# Recognition of a bacterial pyridoxamine 5'-phosphate oxidase domain by a minibinder

The starting design was a helical minibinder of 75 residues, lying with its first and third helices against a bacterial pyridoxamine 5'-phosphate oxidase N-terminal domain-containing protein. Nothing here was measured: every structure and every effect on binding was computed.

Target sequence: MAKVETQLSKELAGVLQGQTVVFLSAVEPESKQIYSTALSWVYAIDERTIRFAIDSKSDFVKIIDQDPRVVLNFIGLETSYSISGEAAVKVRKTEELTLKMALIEVKVKELRDIMFYGGKIVQEPAFVKTYKPELVKQLDDEIRGALH

Starting binder sequence: QSPAERRRARQRARRRRLRRWLRRLLPEFADEIDAMADAADAEDRRAVAAGDDDYEGDKLDDFASELFRRHGYRI

Modelled complex:
């Protein structure tokens, strides 16, 4: 059985600073359907607190209001992680950012290394945003500021 | 200035920032972006004239979302 932690190490928190693709999963309470999406604006604030931003009209806002349980998955530190936590919508719709975003905070409950036995990640994924770098930076700076 | 007036002023300032950002992203659609921003401004003025303190215009934001979808942008 995989070791369960309840806090992020400093090294792992460093993986979650807006540079890592993070997959968010939640259960829609009425249908029980599992929904997932990929996020880039994900920041570890401290060892038990993660914040992320999504479109204010995302279905995940309503889902989280009804059931706060979420899973965050990502690849980092040569392995694969799963964080189970409870999410809360802290800001439903930003009024001062270029885009109208929802700001969501997750309290970490469980952290697991979920890599299959005998496996090791040898090349970690990286991403770029495909429009002008200065426009990317403008949004990234606004949203990082709003999440901290 | 009332709380509603301050909120509308912030919304207008944000809309201007979004308009500029979109024009830089998709300059070939500048006329459509400007027209939609002008339409959003017109809706704001009508809400003020009608005394609708709870009005919140999303017209430019919805258009931005459509442009992202059309052009394959991920935010």
């Amino acid at each position: 059985m995989a070791k369960v932690e309840t806090q992020l190490s400093k090294e792992l928190a460093g993986v979650l600073q807006g540079q890592t693709v993070v997959f968010l999963s939640a259960v829609e309470p009425e249908s029980k359907q599992i929904y997932s999406t990929a996020l880039s604006w994900v920041y570890a604030i401290d060892e038990r607190t993660i914040r992320f931003a999504i479109d204010s009209k995302s279905d995940f806002v309503k889902i989280i209001d009804q059931d706060p349980r979420v899973v965050l998955n990502f690849i980092g530190l040569e392995t694969s992680y799963s964080i189970s936590g409870e999410a809360a919508v802290k800001v439903r719709k930003t009024e001062e950012l270029t885009l109208k975003m929802a700001l969501i905070e997750v309290k970490v409950k469980e952290l697991r290394d979920i890599m299959f036995y005998g496996g090791k990640i040898v090349q970690e994924p990286a991403f770029v945003k495909t429009y002008k770098p200065e426009l990317v930076k403008q949004l990234d700076d606004e949203i990082r500021g709003a999440l901290h | 200035q009332s709380p509603a007036e301050r909120r509308r002023a912030r919304q207008r300032a944000r809309r201007r920032r979004l308009r500029r950002w979109l024009r830089r992203l998709l300059p070939e659609f500048a006329d459509e972006i400007d027209a939609m921003a002008d339409a959003a401004d017109a809706e704001d003025r009508r809400a003020v004239a009608a005394g609708d303190d709870d009005y919140e215009g999303d017209k430019l934001d919805d258009f931005a979302s459509e442009l992202f979808r059309r052009h394959g942008y991920r935010i």

Helix 1 followed the target loop from K93 to K100. Binder R7 and R10 formed salt bridges with target E95, while binder R14 and R17 hydrogen-bonded to the loop's backbone. Farther along, binder W21 and L25 rested on a nonpolar patch around target Y131 and L135.

The binder's acidic E56, D58, D61 and D62 faced the target's K57, K93 and K100. Toward the C-terminus, binder F68 and I75 met target L99, and binder Y73 lay against target Y131. Each step mutated the best binder so far, called the reference.

## Step 1: R14Q and R24Q

Two mutations in helix 1, R14Q and R24Q, were together predicted to strengthen binding. Binder R14 had lain against target E95, L97 and K100, bringing its positive charge close to the lysine's. Neutral glutamine kept the K100 contact and the hydrogen bond to the backbone of target T98.

Binder Q24 gave up a salt bridge to target E134 but retained the contacts with target K132 and L135. Relief of repulsion at position 14 may have outweighed that loss, although neither mutation was tested alone. This variant became the reference.

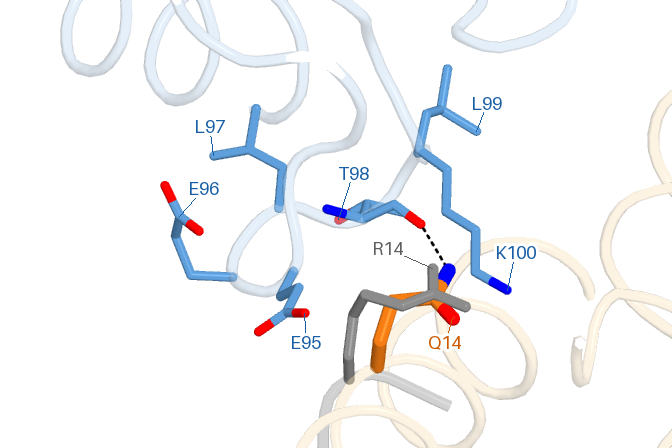
R14Q beside target E95 to K100, with the old side chain gray, the new one orange and target residues blue. The close-ups each come from a single predicted structure, whose polar contacts are dashed; some don't hold up in repeat predictions, and the text doesn't count them.

## Step 2: D44E and E56D

D44E in helix 2 and E56D in the following loop were predicted to weaken binding greatly. Binder D44 had made no lasting target contact, whereas E56 had paired with target K93. Aspartate is one methylene shorter and may have fallen short of the lysine. The variant could not be placed reliably on the target, so this remained a conjecture, and the reference stood.

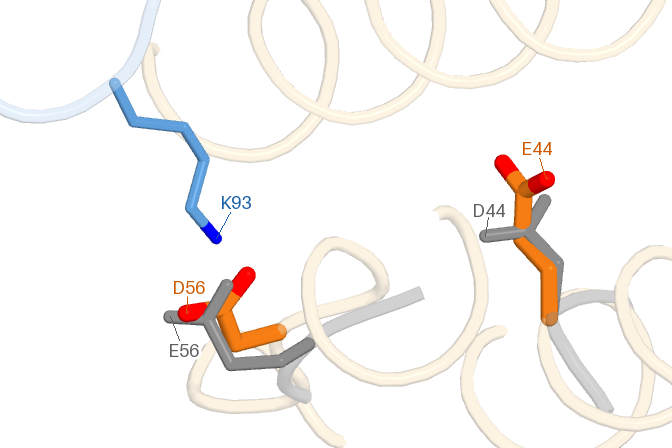
The E56D, D44E variant overlaid on the reference pose, with target K93.

## Step 3: Q11L, W21F, D54E and D61S

The variant carrying Q11L, W21F, D54E and D61S was expected to be a stronger binder. In helix 1, leucine gave position 11 a new contact with target E95, presumably along the glutamate's nonpolar stem. The smaller ring of binder F21 stayed on target T98, L135 and L139 while leaving Y131 and Q138.

In helix 3, binder S61 still touched target K100, though without the salt bridge, and loop position 54 remained out of steady contact. Binder Q14 meanwhile lost its hydrogen bond to the backbone of target T98 and gained one to that of T94. Better seating of helix 1 was a plausible cause, but no single mutation could be credited. All four entered the reference.

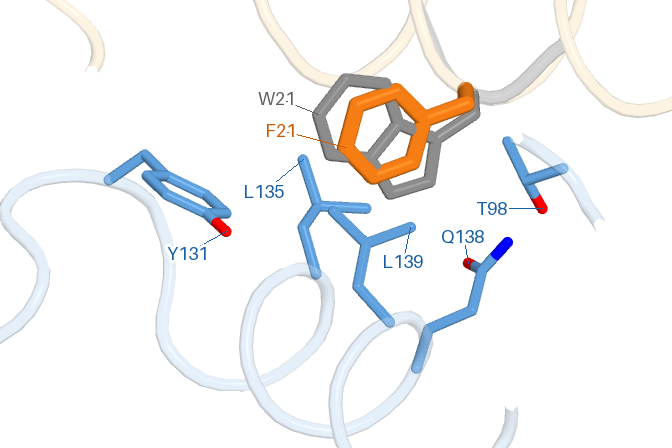
W21F with target T98, Y131, L135, Q138 and L139.

## Step 4: Q14N, F21M, Q24D and G57Y

Combining Q14N, F21M, Q24D and G57Y was predicted to diminish binding sharply, and the set was dropped. No dependable bound structure emerged. In the reference, binder Q14 hydrogen-bonded to target K100 and to the backbone of T94 and L97, a network that the shorter asparagine might not span.

Methionine also removed the ring lying on target L135 and L139, and binder D24 brought negative charge near target E134. Tyrosine added bulk at a loop glycine that had only grazed target K100.

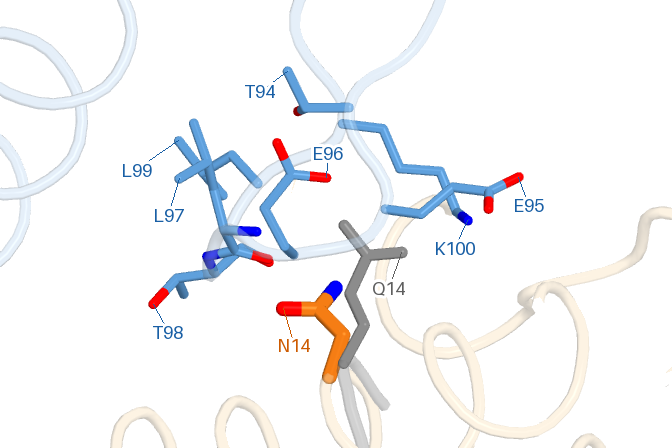
Q14N overlaid on the reference pose, with target T94 to K100.

## Step 5: L18T and F21W

With L18T and F21W, the design was expected to be a much weaker binder. Both helix 1 residues had leaned on target T98, and the contacts of their replacements were uncertain. Tryptophan had been accommodated at position 21 earlier, which cast some suspicion on the small, polar threonine, although the surrounding sequence had since changed. Neither mutation was kept.

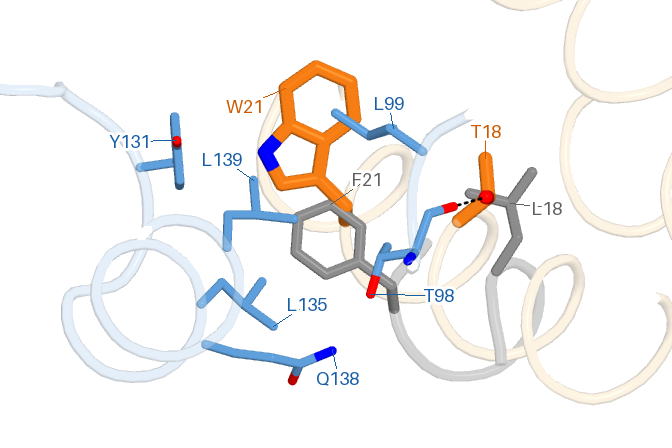
F21W and L18T near target T98, L99, L135 and L139.

## Step 6: Q14F and R74A

Q14F and R74A were predicted to weaken binding severely, leaving the reference unchanged. Binder R74, in the tail, had only brushed target Y131, so position 14 seemed the likelier cause. A phenyl ring cannot replace an amide's hydrogen bonds to the target loop, though the modelled complex was too uncertain to confirm this reading.

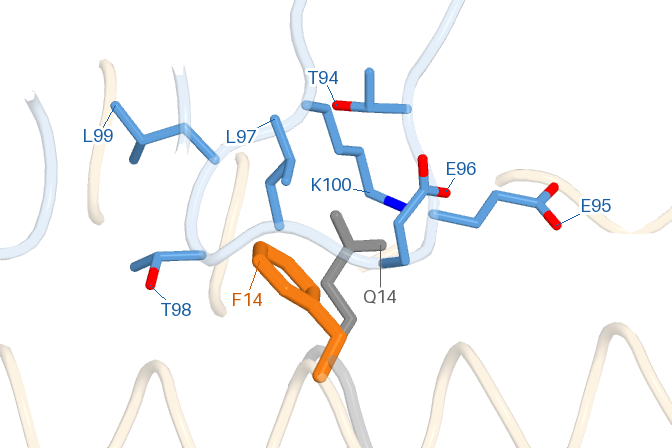
Q14F superimposed on the reference pose beside target T94 to K100.

## Step 7: R10S, L11F, L18I and S61M

The mutations R10S, L11F, L18I and S61M were predicted to diminish binding greatly and were discarded. Serine could not preserve the salt bridge from binder R10 to target E95. The other changes put a ring beside target E95, a β-branched residue beside T98 and a longer side chain beside K100. Without a settled binding geometry, lost charge pairing could not be separated from poor fit.

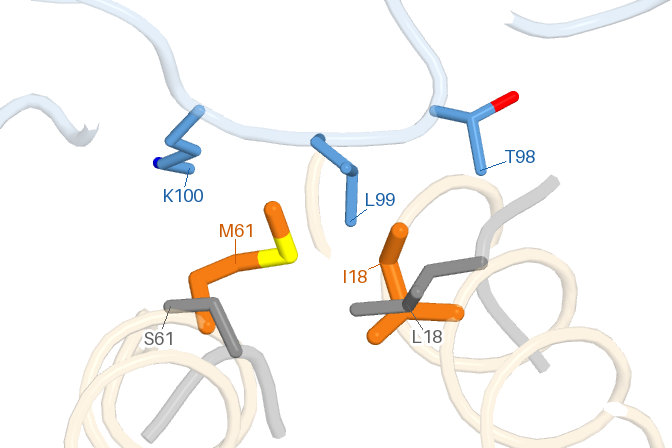
S61M and L18I with target T98, L99 and K100.

## Step 8: R10Y, R17Q, D58W and I75L

Introducing R10Y, R17Q, D58W and I75L gave what was expected to be a far weaker binder. Binder D58, in helix 3, had formed salt bridges with target K57, K93 and K100, which tryptophan cannot do. Binder R10 and R17 had supplied positive charge at target E95 and E96.

Lost charge complementarity therefore seemed a likelier cause than the modest reshaping of binder position 75 against target L99, Y131 and L139. The variant found no clear position on the target and was set aside.

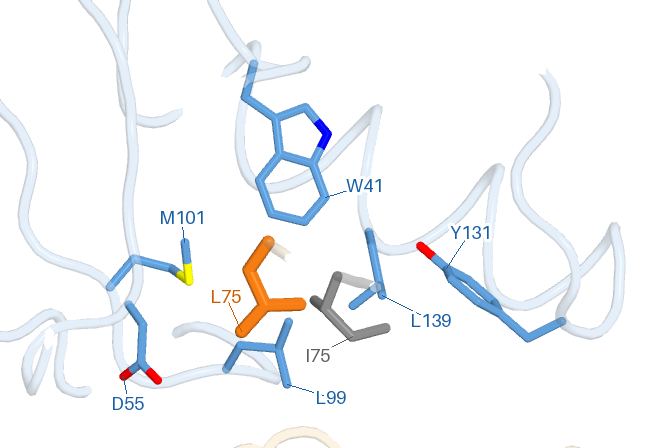
I75L among target W41, L99, Y131 and L139.

## Step 9: Q14Y and F21M

Q14Y paired with F21M was predicted to weaken binding by a wide margin, and the reference was retained. The new contacts could not be established. Tyrosine can hydrogen-bond, but its rigid ring probably could not present the hydroxyl where glutamine's amide had met the target backbone. Flexible methionine may also have covered target T98, L135 and L139 less well than phenylalanine.

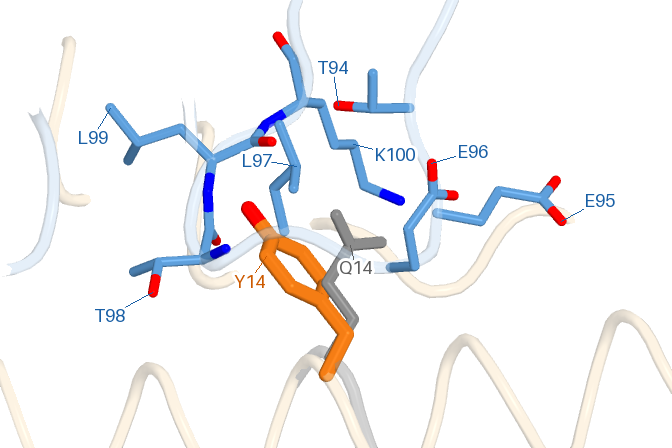
Q14Y overlaid on the reference pose along target T94 to K100.

## Step 10: R10N, F21L, F68I and I75Y

Together, R10N, F21L, F68I and I75Y were predicted to diminish binding steeply. They removed a charge facing target E95, a ring on target L135 and L139, and the helix 3 ring on target L99, while enlarging the binder's last residue. Thinner nonpolar packing and a crowded tail were both possible, but no trustworthy structure distinguished them. None was carried forward.

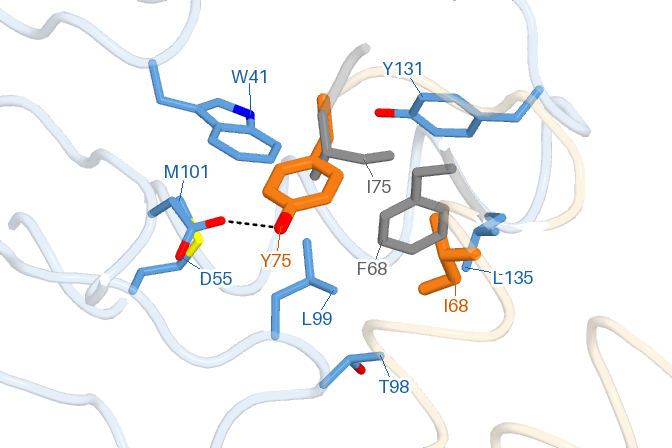
I75Y and F68I near target W41, L99, Y131 and L135.

## Step 11: R10D, Q14E, Y73I and I75Y

A design with R10D, Q14E, Y73I and I75Y was expected to be a much weaker binder and was not adopted. Binder positions 10 and 14 had both contacted target E95, so acids there probably repelled it. Glutamate also lacks glutamine's side-chain hydrogen-bond donor. The bound arrangement was unresolved, leaving the effect of the tail mutations near target Y131 unknown.

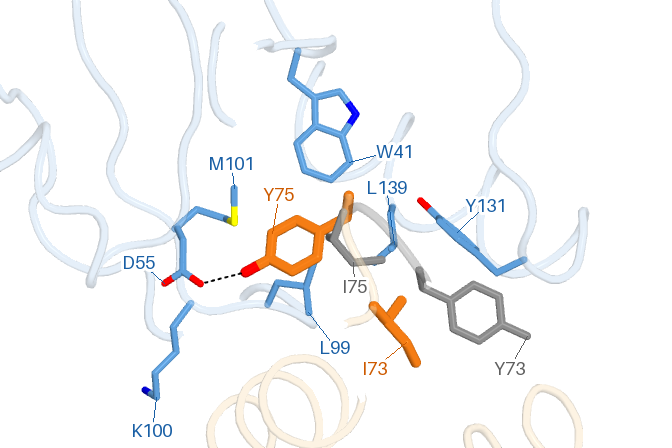
I75Y and Y73I with target W41, L99, Y131 and L139.

## Step 12: R17H and Y73L

R17H and Y73L were predicted to weaken binding greatly. Binder R17 had hydrogen-bonded to the backbone of target E96 and rested on T98, whereas histidine merely skimmed T98. Binder L73 lost the contact that tyrosine had made with target Y131.

The unmutated binder Q14 also lost its hydrogen bonds to target T94, L97 and K100, bonding to the T98 backbone instead. This suggested that the hold of helix 1 on the loop had shifted. The reference stayed as it was.

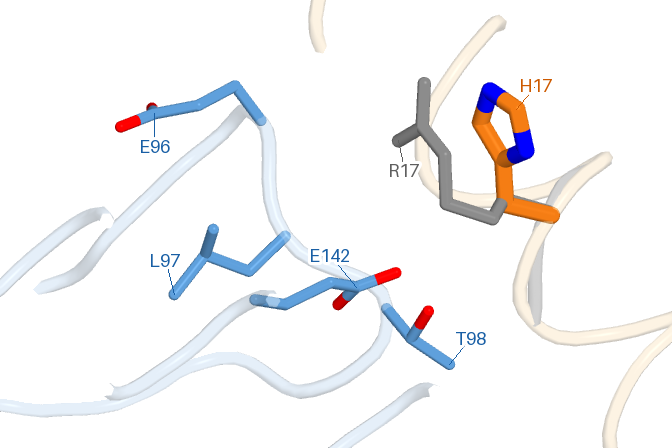
R17H beside target E96, L97, T98 and E142.

## Step 13: Q24R and D62N

Q24R with D62N was predicted to diminish binding heavily, and both were left behind. The variant had no well-defined placement. Arginine at position 24 had paired with target E134 in the starting design, so a clash seemed unlikely. Neutralizing binder D62, a salt-bridge partner of target K57, offered a simpler explanation, though both mutations made the binder more positive against a lysine-rich site.

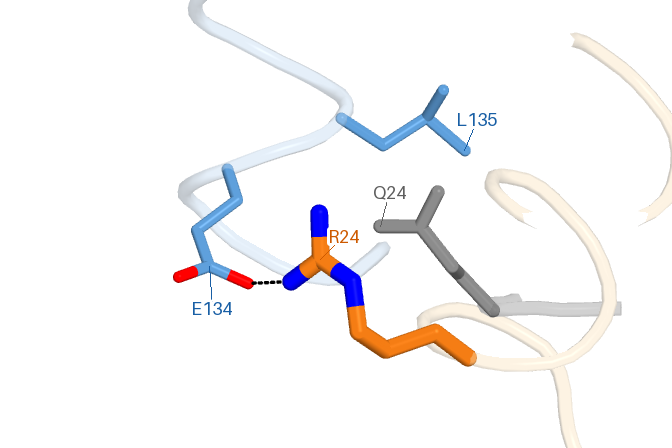
Q24R with target E134 and L135.

## Step 14: Y73I and I75P

The tail mutations Y73I and I75P were predicted to boost binding. Binder I73 maintained contact with target Y131, unlike the leucine of step 12. Binder P75 stayed on target L99, gave up Y131 and L139, and gained a hydrogen bond from its backbone to target K129.

Proline restricts backbone rotation and may have held the terminus in a suitable orientation, though the gain belonged to the pair. The result also suggested that Y73I had not been the main liability in step 11. This variant became the reference.

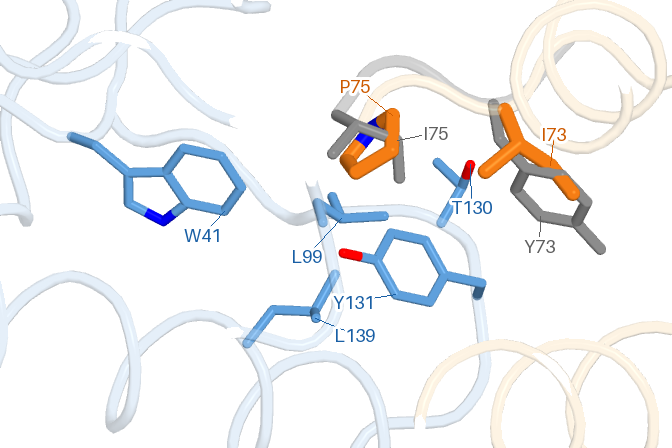
I75P and Y73I near target W41, L99, T130, Y131 and L139.

## Step 15: Q14W, R17F, F68M and R74F

After Q14W, R17F, F68M and R74F, the design was expected to be a far weaker binder. Large rings replaced binder Q14 and R17, both hydrogen-bonded to the target loop's backbone, and probably could not reproduce that fit. The changes at binder position 68, on target L99, and at the peripheral position 74 could not be assessed without a reliable complex. The reference was kept.

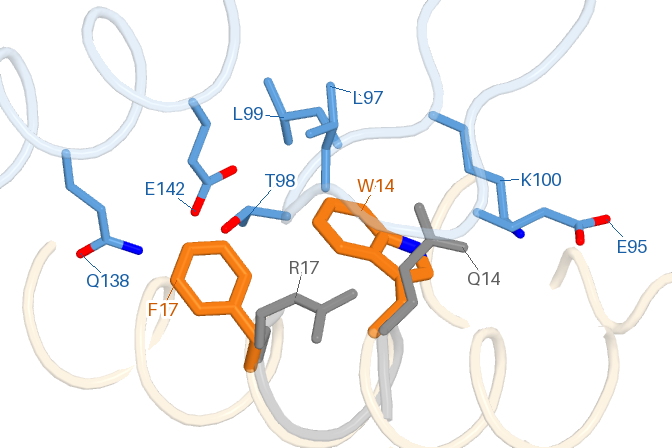
Q14W and R17F overlaid on the reference pose, near target E95, L97, T98 and K100.

## Step 16: L11P, R17Q, L18S and L25A

L11P, R17Q, L18S and L25A, all in helix 1, were predicted to weaken binding drastically and were rejected. Proline may have distorted the helix opposite target E95, and alanine was probably too small to reach target Y131 and L135 as binder L25 had. The variant also lost an arginine at target E96 and a leucine lightly touching target T98 and L99. Its own contacts remained undetermined.

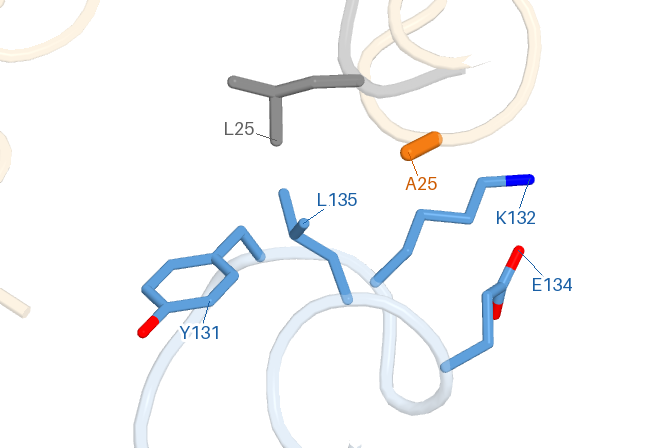
L25A with target Y131, K132, E134 and L135.

## The final design

The best design was the reference from step 14, expected to be a far stronger binder than the start. Relative to that start, it carried Q11L, R14Q, W21F, R24Q, D54E, D61S, Y73I and I75P.

Final binder sequence: QSPAERRRARLRAQRRRLRRFLRQLLPEFADEIDAMADAADAEDRRAVAAGDDEYEGDKLSDFASELFRRHGIRP

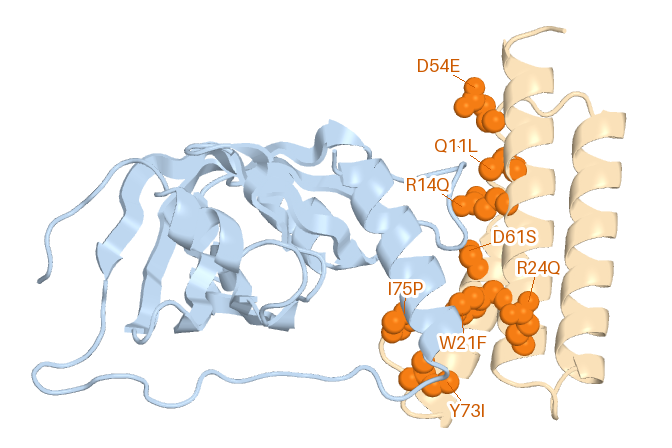
The whole final complex, with the target pale blue, the binder pale orange and side chains that differ from the start as orange spheres.

## What this target wants from a binder

Along the target's K93 to K100 loop, the predictions favored complementary charge and hydrogen bonds to the backbone. On the binder, this meant arginines at 7, 10 and 17 facing target E95 and E96, leucine at 11 and neutral glutamine at 14. Acids at binder positions 56, 58 and 62 matched the target's lysines, with serine sufficient at 61.

For the nonpolar surface around target L99, Y131, L135 and L139, the predictions favored binder F21, L25 and F68, flanked by Q24 and a tail bearing I73 and P75.

They disfavored variants with an aromatic, acidic or shorter residue in place of binder Q14, replacement of R10 or R17, shortened or neutralized interface acids, or proline within helix 1. Because mutations always came in groups, these preferences were better supported for combinations than for any single position.